# A nanobody against a glutathione S-transferase domain protein

The starting design was a 121-residue nanobody that lay against its target, a glutathione S-transferase domain protein from Myxococcota, mainly through CDR3. All structures and outcomes here come from a structural model and are plausible predictions that no experiment has checked.

Target sequence: MRWIFHIVVAEQLSWGPDGRYAPPSLEAEGFVHASYKDRVEESAKLYFPAGATLVVLAIDPRKLDVPLHVADTPRGPMPHLHGAIPREAVTVLTLADVASHADSVVHSQR

Starting nanobody: QVQLVESGGGLVQAGDSLRLSCAASGLTSSIKSMGWFRQAPGREREFVASISSSGNTAYGTDSVKGRFAISRDNAKNTMYLQMNSLKPEDTAVYYCAASRSLYLLDSVNYWGQGTQVTVSS

This is the structural model for those sequences.
Amino acid sequence: MRWIFHIVVAEQLSWGPDGRYAPPSLEAEGFVHASYKDRVEESAKLYFPAGATLVVLAIDPRKLDVPLHVADTPRGPMPHLHGAIPREAVTVLTLADVASHADSVVHSQR
Amino acid sequence: QVQLVESGGGLVQAGDSLRLSCAASGLTSSIKSMGWFRQAPGREREFVASISSSGNTAYGTDSVKGRFAISRDNAKNTMYLQMNSLKPEDTAVYYCAASRSLYLLDSVNYWGQGTQVTVSS
């Protein structure tokens, strides 16, 4: 399983009363846009202004309770998350920290 | 529910300019982003440029930035790609794309049929 990454403008990151993150795309499109590690920098350049202060949500797919669908896109397979993201699945990174983050989840047991 | 028709392609010489148009019809109020992709023979389709309903623009490669400019006329439901200083490596079929998402490259909903651009040396 691979870590899933979602970019958000830092001041727009918020947790609802249920402890979940629900970006506008969830209501408008039915899913949260995300990417795998190798596409994060490209996505930042494509969709966010150069001066924006961004954070990246590193999402552990083992801690998700919403459907994960991998869609074919012009940039290859991209993860789509069909529900609000539980806080316990998320580690908040800077964009710079993504390169040193693990690509695959580590099984603690085993 | 949305149809996209490209026009403005053709045969030109290196250094020339072309302006591509993409006319959208149908349920065009649902479109949140549009853009251009291109595909040369034997190569994978390549992102060229995009424009969102919020006015945000993006370009695929450094060689495209500064030579190509994407724009949109909302009254005509038409998107344009101004291509300046054309090079032989710009030779490709250019496809218009549209999405109901602001994130065009992650959720393309509609494709045009393509228009050929050929740049001779």

Numbering runs sequentially along each chain, without an antibody scheme. In CDR3, S101 hydrogen-bonded to target E29 and H33, and Y103 packed against target H33 and Y47. L105 lay against target L46 and R75, with backbone hydrogen bonds to target Y47 and T73. D106 formed a salt bridge with target R75, rested on target Y47 and made a backbone hydrogen bond to target H80. Around this loop, the nanobody's V108 and framework residues F37 and W111 met target P74, while its framework F47 and CDR2 A58 touched target L46.

Each variant introduced mutations into the template, the best nanobody so far, and was compared with it.

## The centre of CDR3

The first variant, Y103F/D106S, was a far poorer predicted binder than the starting template. Position 103 lost only a hydroxyl, whereas position 106 lost the carboxylate that had paired with target R75. The missing charge was a plausible cause, but the mutations came together, and the model gave no reliable pose in which to examine them.

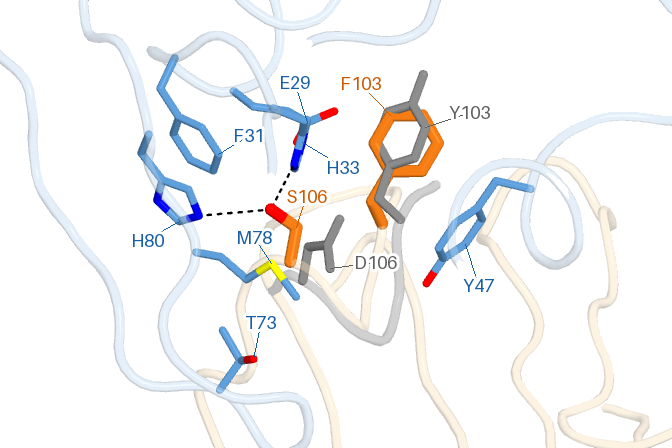
Y103F and D106S near target H33, Y47 and H80, with old side chains in gray, new ones in orange and target residues in blue. Dashes in these pictures mark polar contacts in a single prediction; the text follows the consensus of the predictions, so the two can differ.

With S101D/L105G/D106S, the modelled interface deteriorated sharply, and the nanobody could not be placed with confidence. The variant put an acid where serine had bonded to target E29, removed the leucine side chain from target L46 and R75, and gave up the salt bridge. Any of these could have contributed.

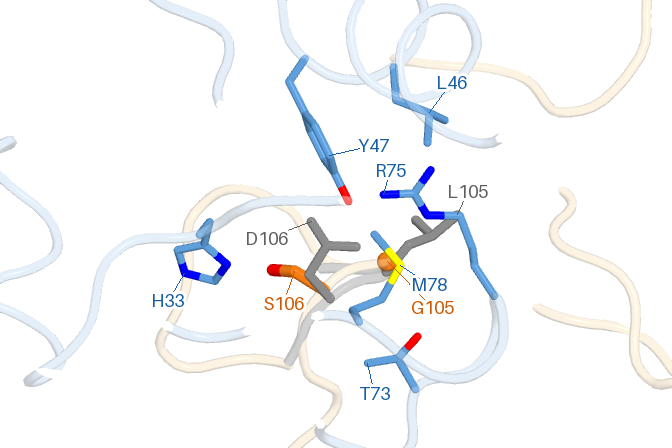
L105G and D106S, overlaid on the template's pose, near target L46, Y47 and R75.

L105R alone was predicted to be strongly deleterious. Leucine had offered a nonpolar surface to target L46 and R75, while arginine brought a positive charge close to the latter. Repulsion was conceivable in this template, but without a dependable pose the cause remained open.

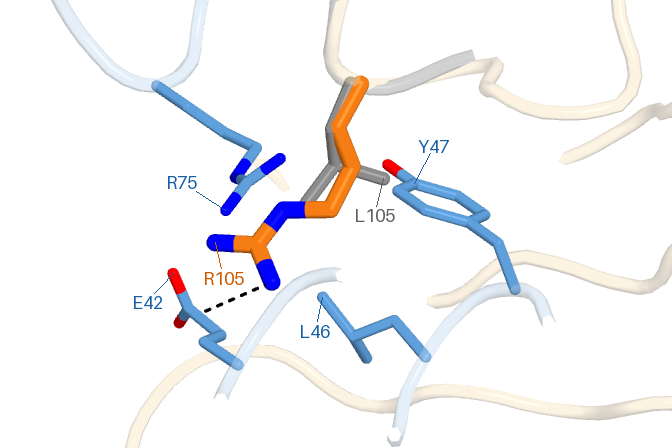
L105R beside target E42, L46, Y47 and R75.

## The first half of CDR3

R100N was predicted to be neutral, and the starting design remained the template. Neither arginine nor asparagine kept up contact with the target, consistent with a position that contributed little directly.

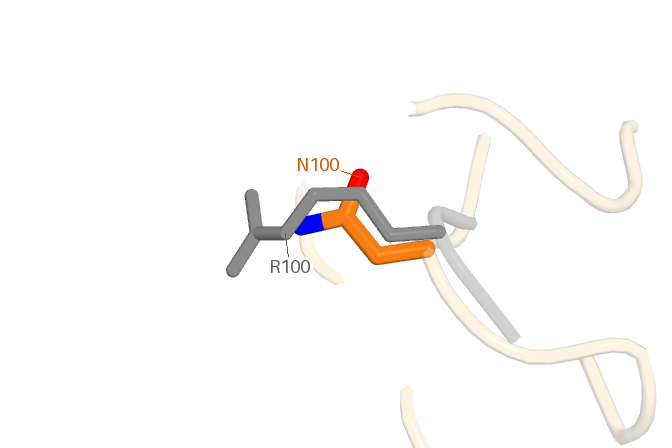
R100N, with no target residue close enough to be drawn.

The Y103I variant ranked far lower. Isoleucine still packed against target H33 and Y47, but the surroundings shifted. L105 gained packing on target Y47 and lost its backbone bond to target T73, D106 gained a hydrogen bond to target H33, and the nanobody's F47 and A58 left target L46. A short, branched side chain may have supported the loop less well than the longer, flat tyrosine.

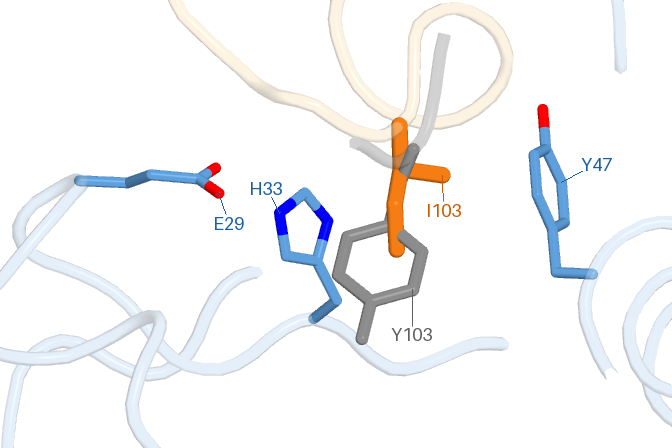
Y103I beside target E29, H33 and Y47.

With Y103R, the modelled interface improved, and this variant became the template. Arginine also lay against target H33 and Y47, and its long chain and flat guanidinium group plausibly suited those rings. D106 gained a hydrogen bond to target Y47 while L105 lost its backbone bond there, and K32 of CDR1 came to rest on target E29. The nanobody's F47 and A58 again left target L46, suggesting that those contacts were dispensable.

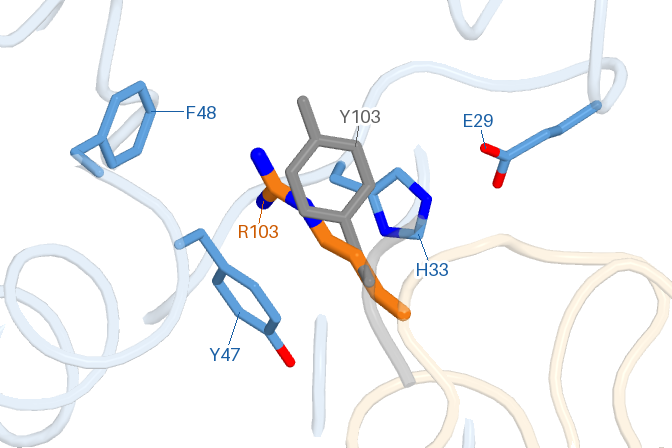
Y103R among target E29, H33, Y47 and F48.

## The flanks of CDR3 and neighbouring loops

S54T/L105R ranked higher and was carried forward. Position 54, in CDR2, had no lasting target contact with either side chain. R105 preserved leucine's packing against target L46 and R75 and its backbone bond to target T73, so the contacts did not explain the gain. Since L105R had fared badly in the starting design, its effect apparently depended on context, perhaps on R103 or T54.

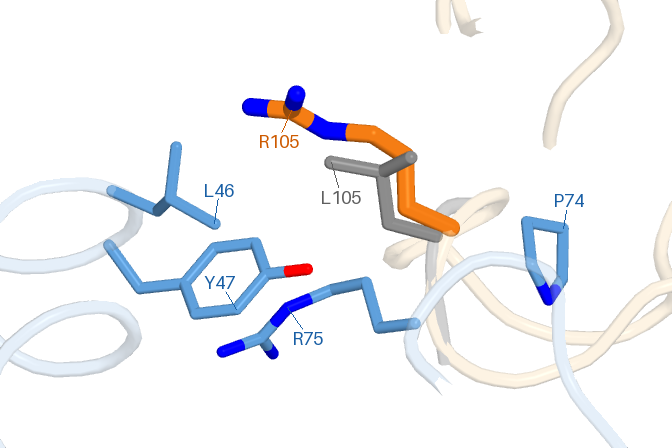
L105R near target L46, Y47, P74 and R75.

K32P/R100S/R103H made the nanobody much less likely to bind, by the model, and left no trustworthy pose. K32 had rested on target A28 and E29, R100 had only grazed target E29, and R103 had lain across target H33 and Y47. Proline might have distorted CDR1, or histidine might have lacked arginine's reach, but the effects could not be separated.

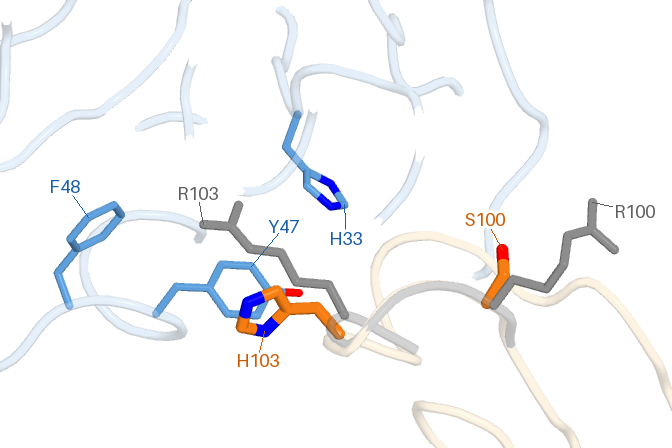
R100S and R103H, superimposed on the template's pose, near target H33, Y47 and F48.

The conservative mutation N109Q was predicted to be strongly deleterious. Neither amide touched the target consistently, and the only contact lost was between the nanobody's K32 and target E29. That hardly explained so large an effect, and an indirect change in loop shape was only a possibility.

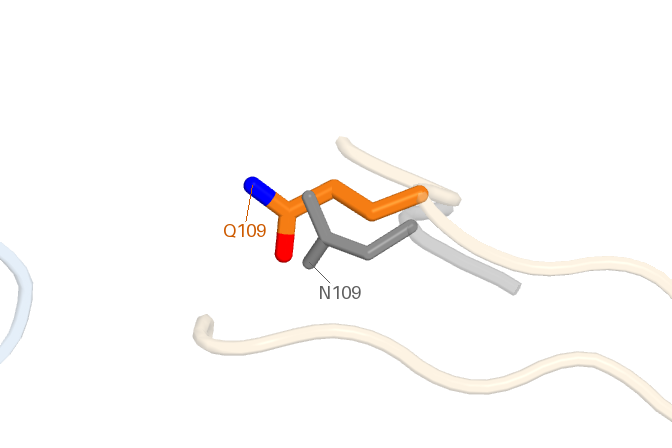
N109Q, shown without target residues because none lies close enough.

R100N/L102Y/R105Q gave a better predicted binder, which became the template. Position 100 stayed at the margin of target E29, and Y102 packed against that glutamate in place of leucine's backbone hydrogen bond. Q105 gave up target L46 but kept the backbone bond to target T73 and the packing on target R75. The nanobody's K32 lost its packing on target E29. A broader side chain at 102 or the removal of a positive charge beside target R75 could have helped, though no mutation could be credited individually.

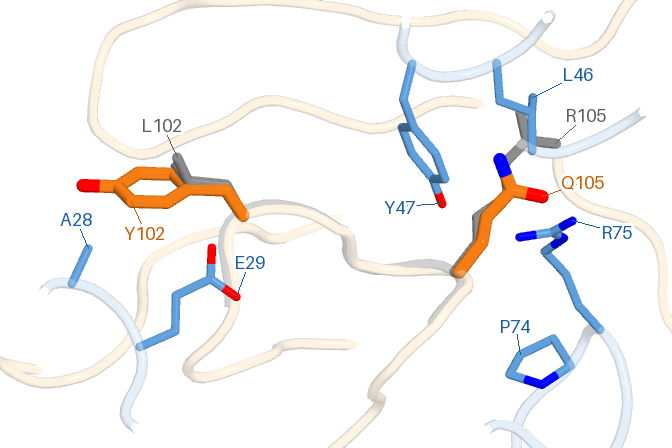
L102Y and R105Q with target A28, E29, L46, Y47, P74 and R75.

## Around target H33, Y47 and R75

The N100K/D106N variant ranked far below this template. K100 lost asparagine's faint contact with target E29. N106 hydrogen-bonded to target H33, Y47 and R75 and retained the backbone bond to target H80, but as a neutral amide it could not form the salt bridge.

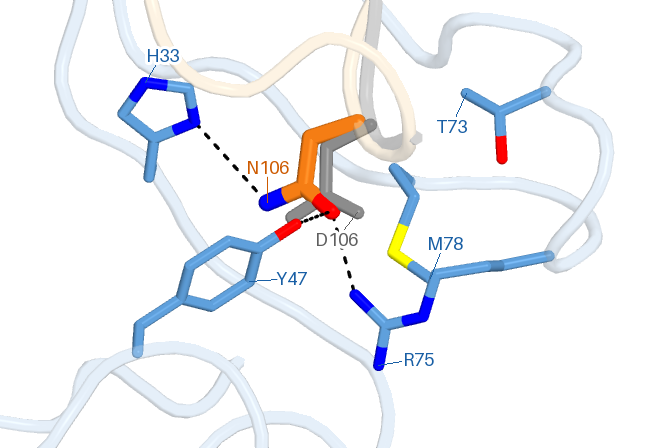
D106N among target H33, Y47, T73, R75 and M78.

D106N by itself was also a far poorer predicted binder. Its contacts matched those in the double mutant, so N100K was not needed for a large decline. Asparagine and aspartate are nearly the same size, which pointed to charge as the important property: new hydrogen bonds apparently could not replace the ion pair with target R75.

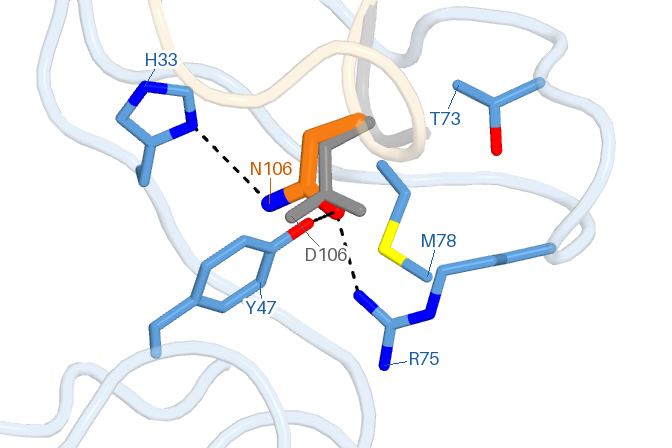
The single mutation D106N near target H33, Y47 and R75.

With R103I/Q105L, the modelled interface deteriorated markedly. I103 still met target H33 and Y47. L105 packed against target L46, Y47 and R75, but its backbone bonded to target Y47 instead of T73. Meanwhile, D106 left target Y47 and hydrogen-bonded to target H33. The resemblance to Y103I suggested that isoleucine unsettled the loop, although Q105L may have shared the blame.

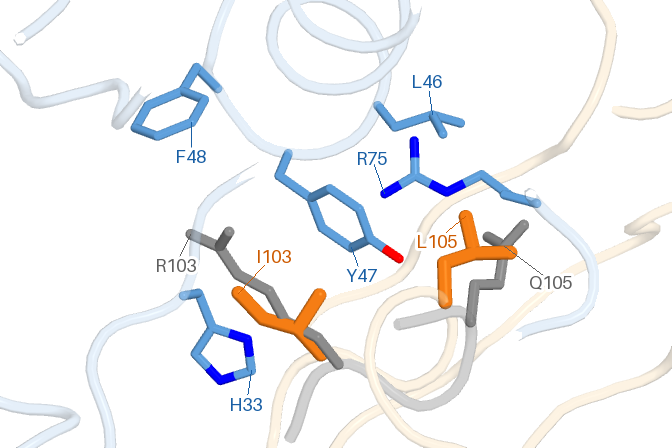
R103I and Q105L beside target H33, L46, Y47 and R75.

Y102L/R103Y ranked far lower, with no convincing placement on the target. It removed the tyrosine lying against target E29 and the arginine against target H33 and Y47. Both replacements had been accommodated in the starting design, which suggested that their suitability depended on the rest of the loop.

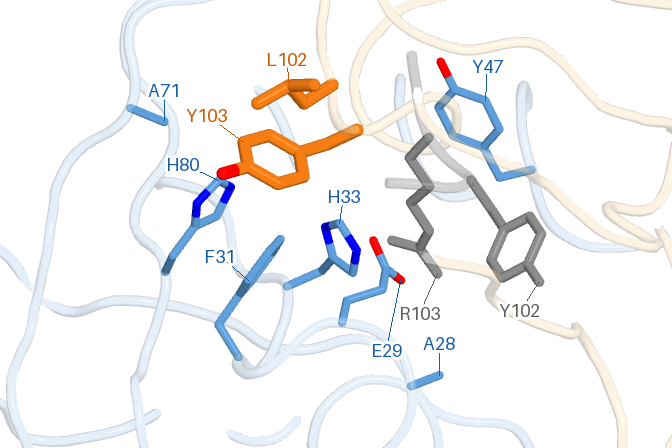
Y102L and R103Y near target E29, F31, H33 and Y47.

K32E/D106T was much less likely to bind, by the model, and its pose was unresolved. The first mutation put an acid where lysine had brushed target A28 and E29, and the second removed the charged partner of target R75. The outcome agreed with that of D106N, though repulsion from target E29 might also have mattered.

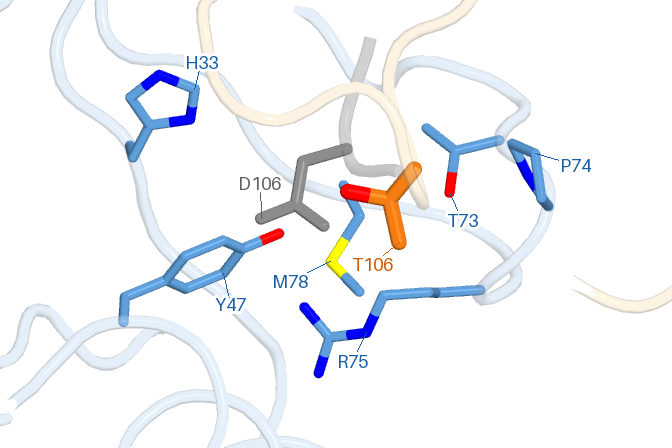
D106T, laid onto the template's pose, near target H33, Y47, P74 and R75.

## Around target E29, F31 and P74

S101N/V108E was predicted to be highly deleterious, and the model settled on no clear pose. Asparagine added bulk where serine had hydrogen-bonded to target E29 and H33, while glutamate put a charge where valine had covered target P74. Crowding and the burial of a charge were both reasonable explanations.

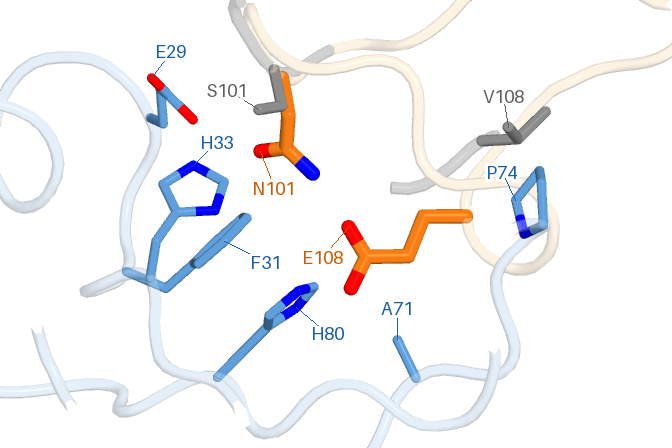
S101N and V108E, overlaid on the template's pose, with target E29, F31, H33 and P74.

The single mutation S101D gave a far poorer predicted binder, again without a reliable pose. Serine's small hydroxyl can donate or accept hydrogen bonds, which suited target E29 and H33. Aspartate's carboxylate cannot donate one, and it probably repelled the glutamate.

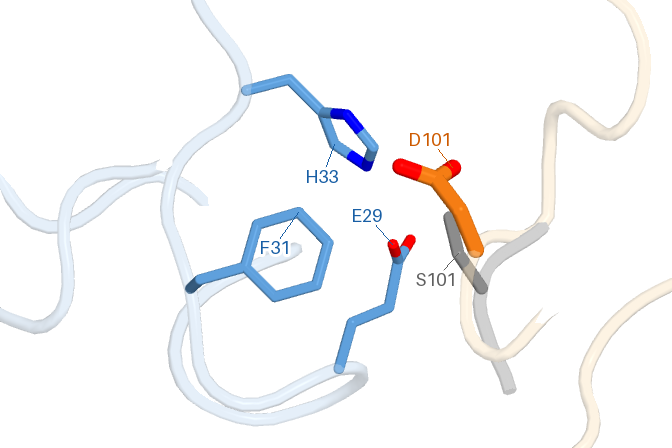
S101D beside target E29, F31 and H33.

Q105F/S107M ranked far lower than the template. F105 packed against target L46, P74 and R75, M107 packed against target F31, which serine had only skimmed, and the nanobody's F47 returned to target L46. However, the backbone bond from position 105 to target T73 disappeared, and D106 lost its contacts with target Y47 and H80. The added bulk seemed to have displaced the loop's polar anchors, though either mutation could have done so.

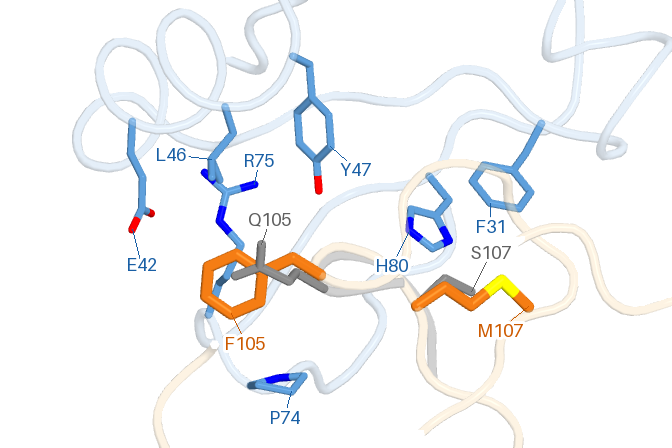
Q105F and S107M near target F31, L46, P74, R75 and H80.

## What the target wants from a binder

The best design was the template produced by R100N/L102Y/R105Q. It differed from the start by S54T/R100N/L102Y/Y103R/L105Q, had a confidently modelled interface, and was a far better predicted binder.

Final nanobody: QVQLVESGGGLVQAGDSLRLSCAASGLTSSIKSMGWFRQAPGREREFVASISSTGNTAYGTDSVKGRFAISRDNAKNTMYLQMNSLKPEDTAVYYCAASNSYRLQDSVNYWGQGTQVTVSS

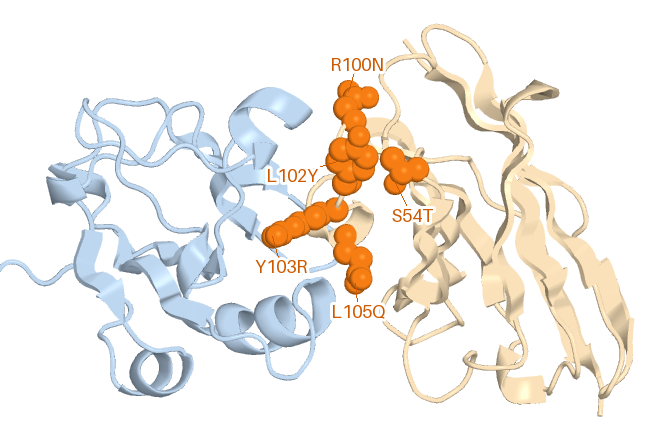
The whole final complex, with the target in pale blue, the nanobody in pale orange and side chains that differ from the start as orange spheres.

The predictions favored an interface carried by CDR3. They supported aspartate at 106, paired with target R75 and bonded to target Y47 and H80, and a small, uncharged serine at 101 for target E29 and H33. At 103 they preferred arginine against target H33 and Y47, the only mutation that helped on its own.

Tyrosine at 102, against target E29, and glutamine at 105 were favored as part of a combination. Position 105 accepted different side chains depending on context, and every improved template kept its backbone bond to target T73. The nanobody's nonpolar F37, V108 and W111 remained against target P74, although none was tested alone, while packing on target L46 appeared optional.

The predictions argued against neutralizing 106, placing an acid at 101, putting isoleucine at 103, or enlarging 105 and 107 together. They also favored keeping N109, despite its lack of steady target contact. Extra packing or hydrogen bonds did not compensate, in the model, when the loop's existing polar anchors were lost.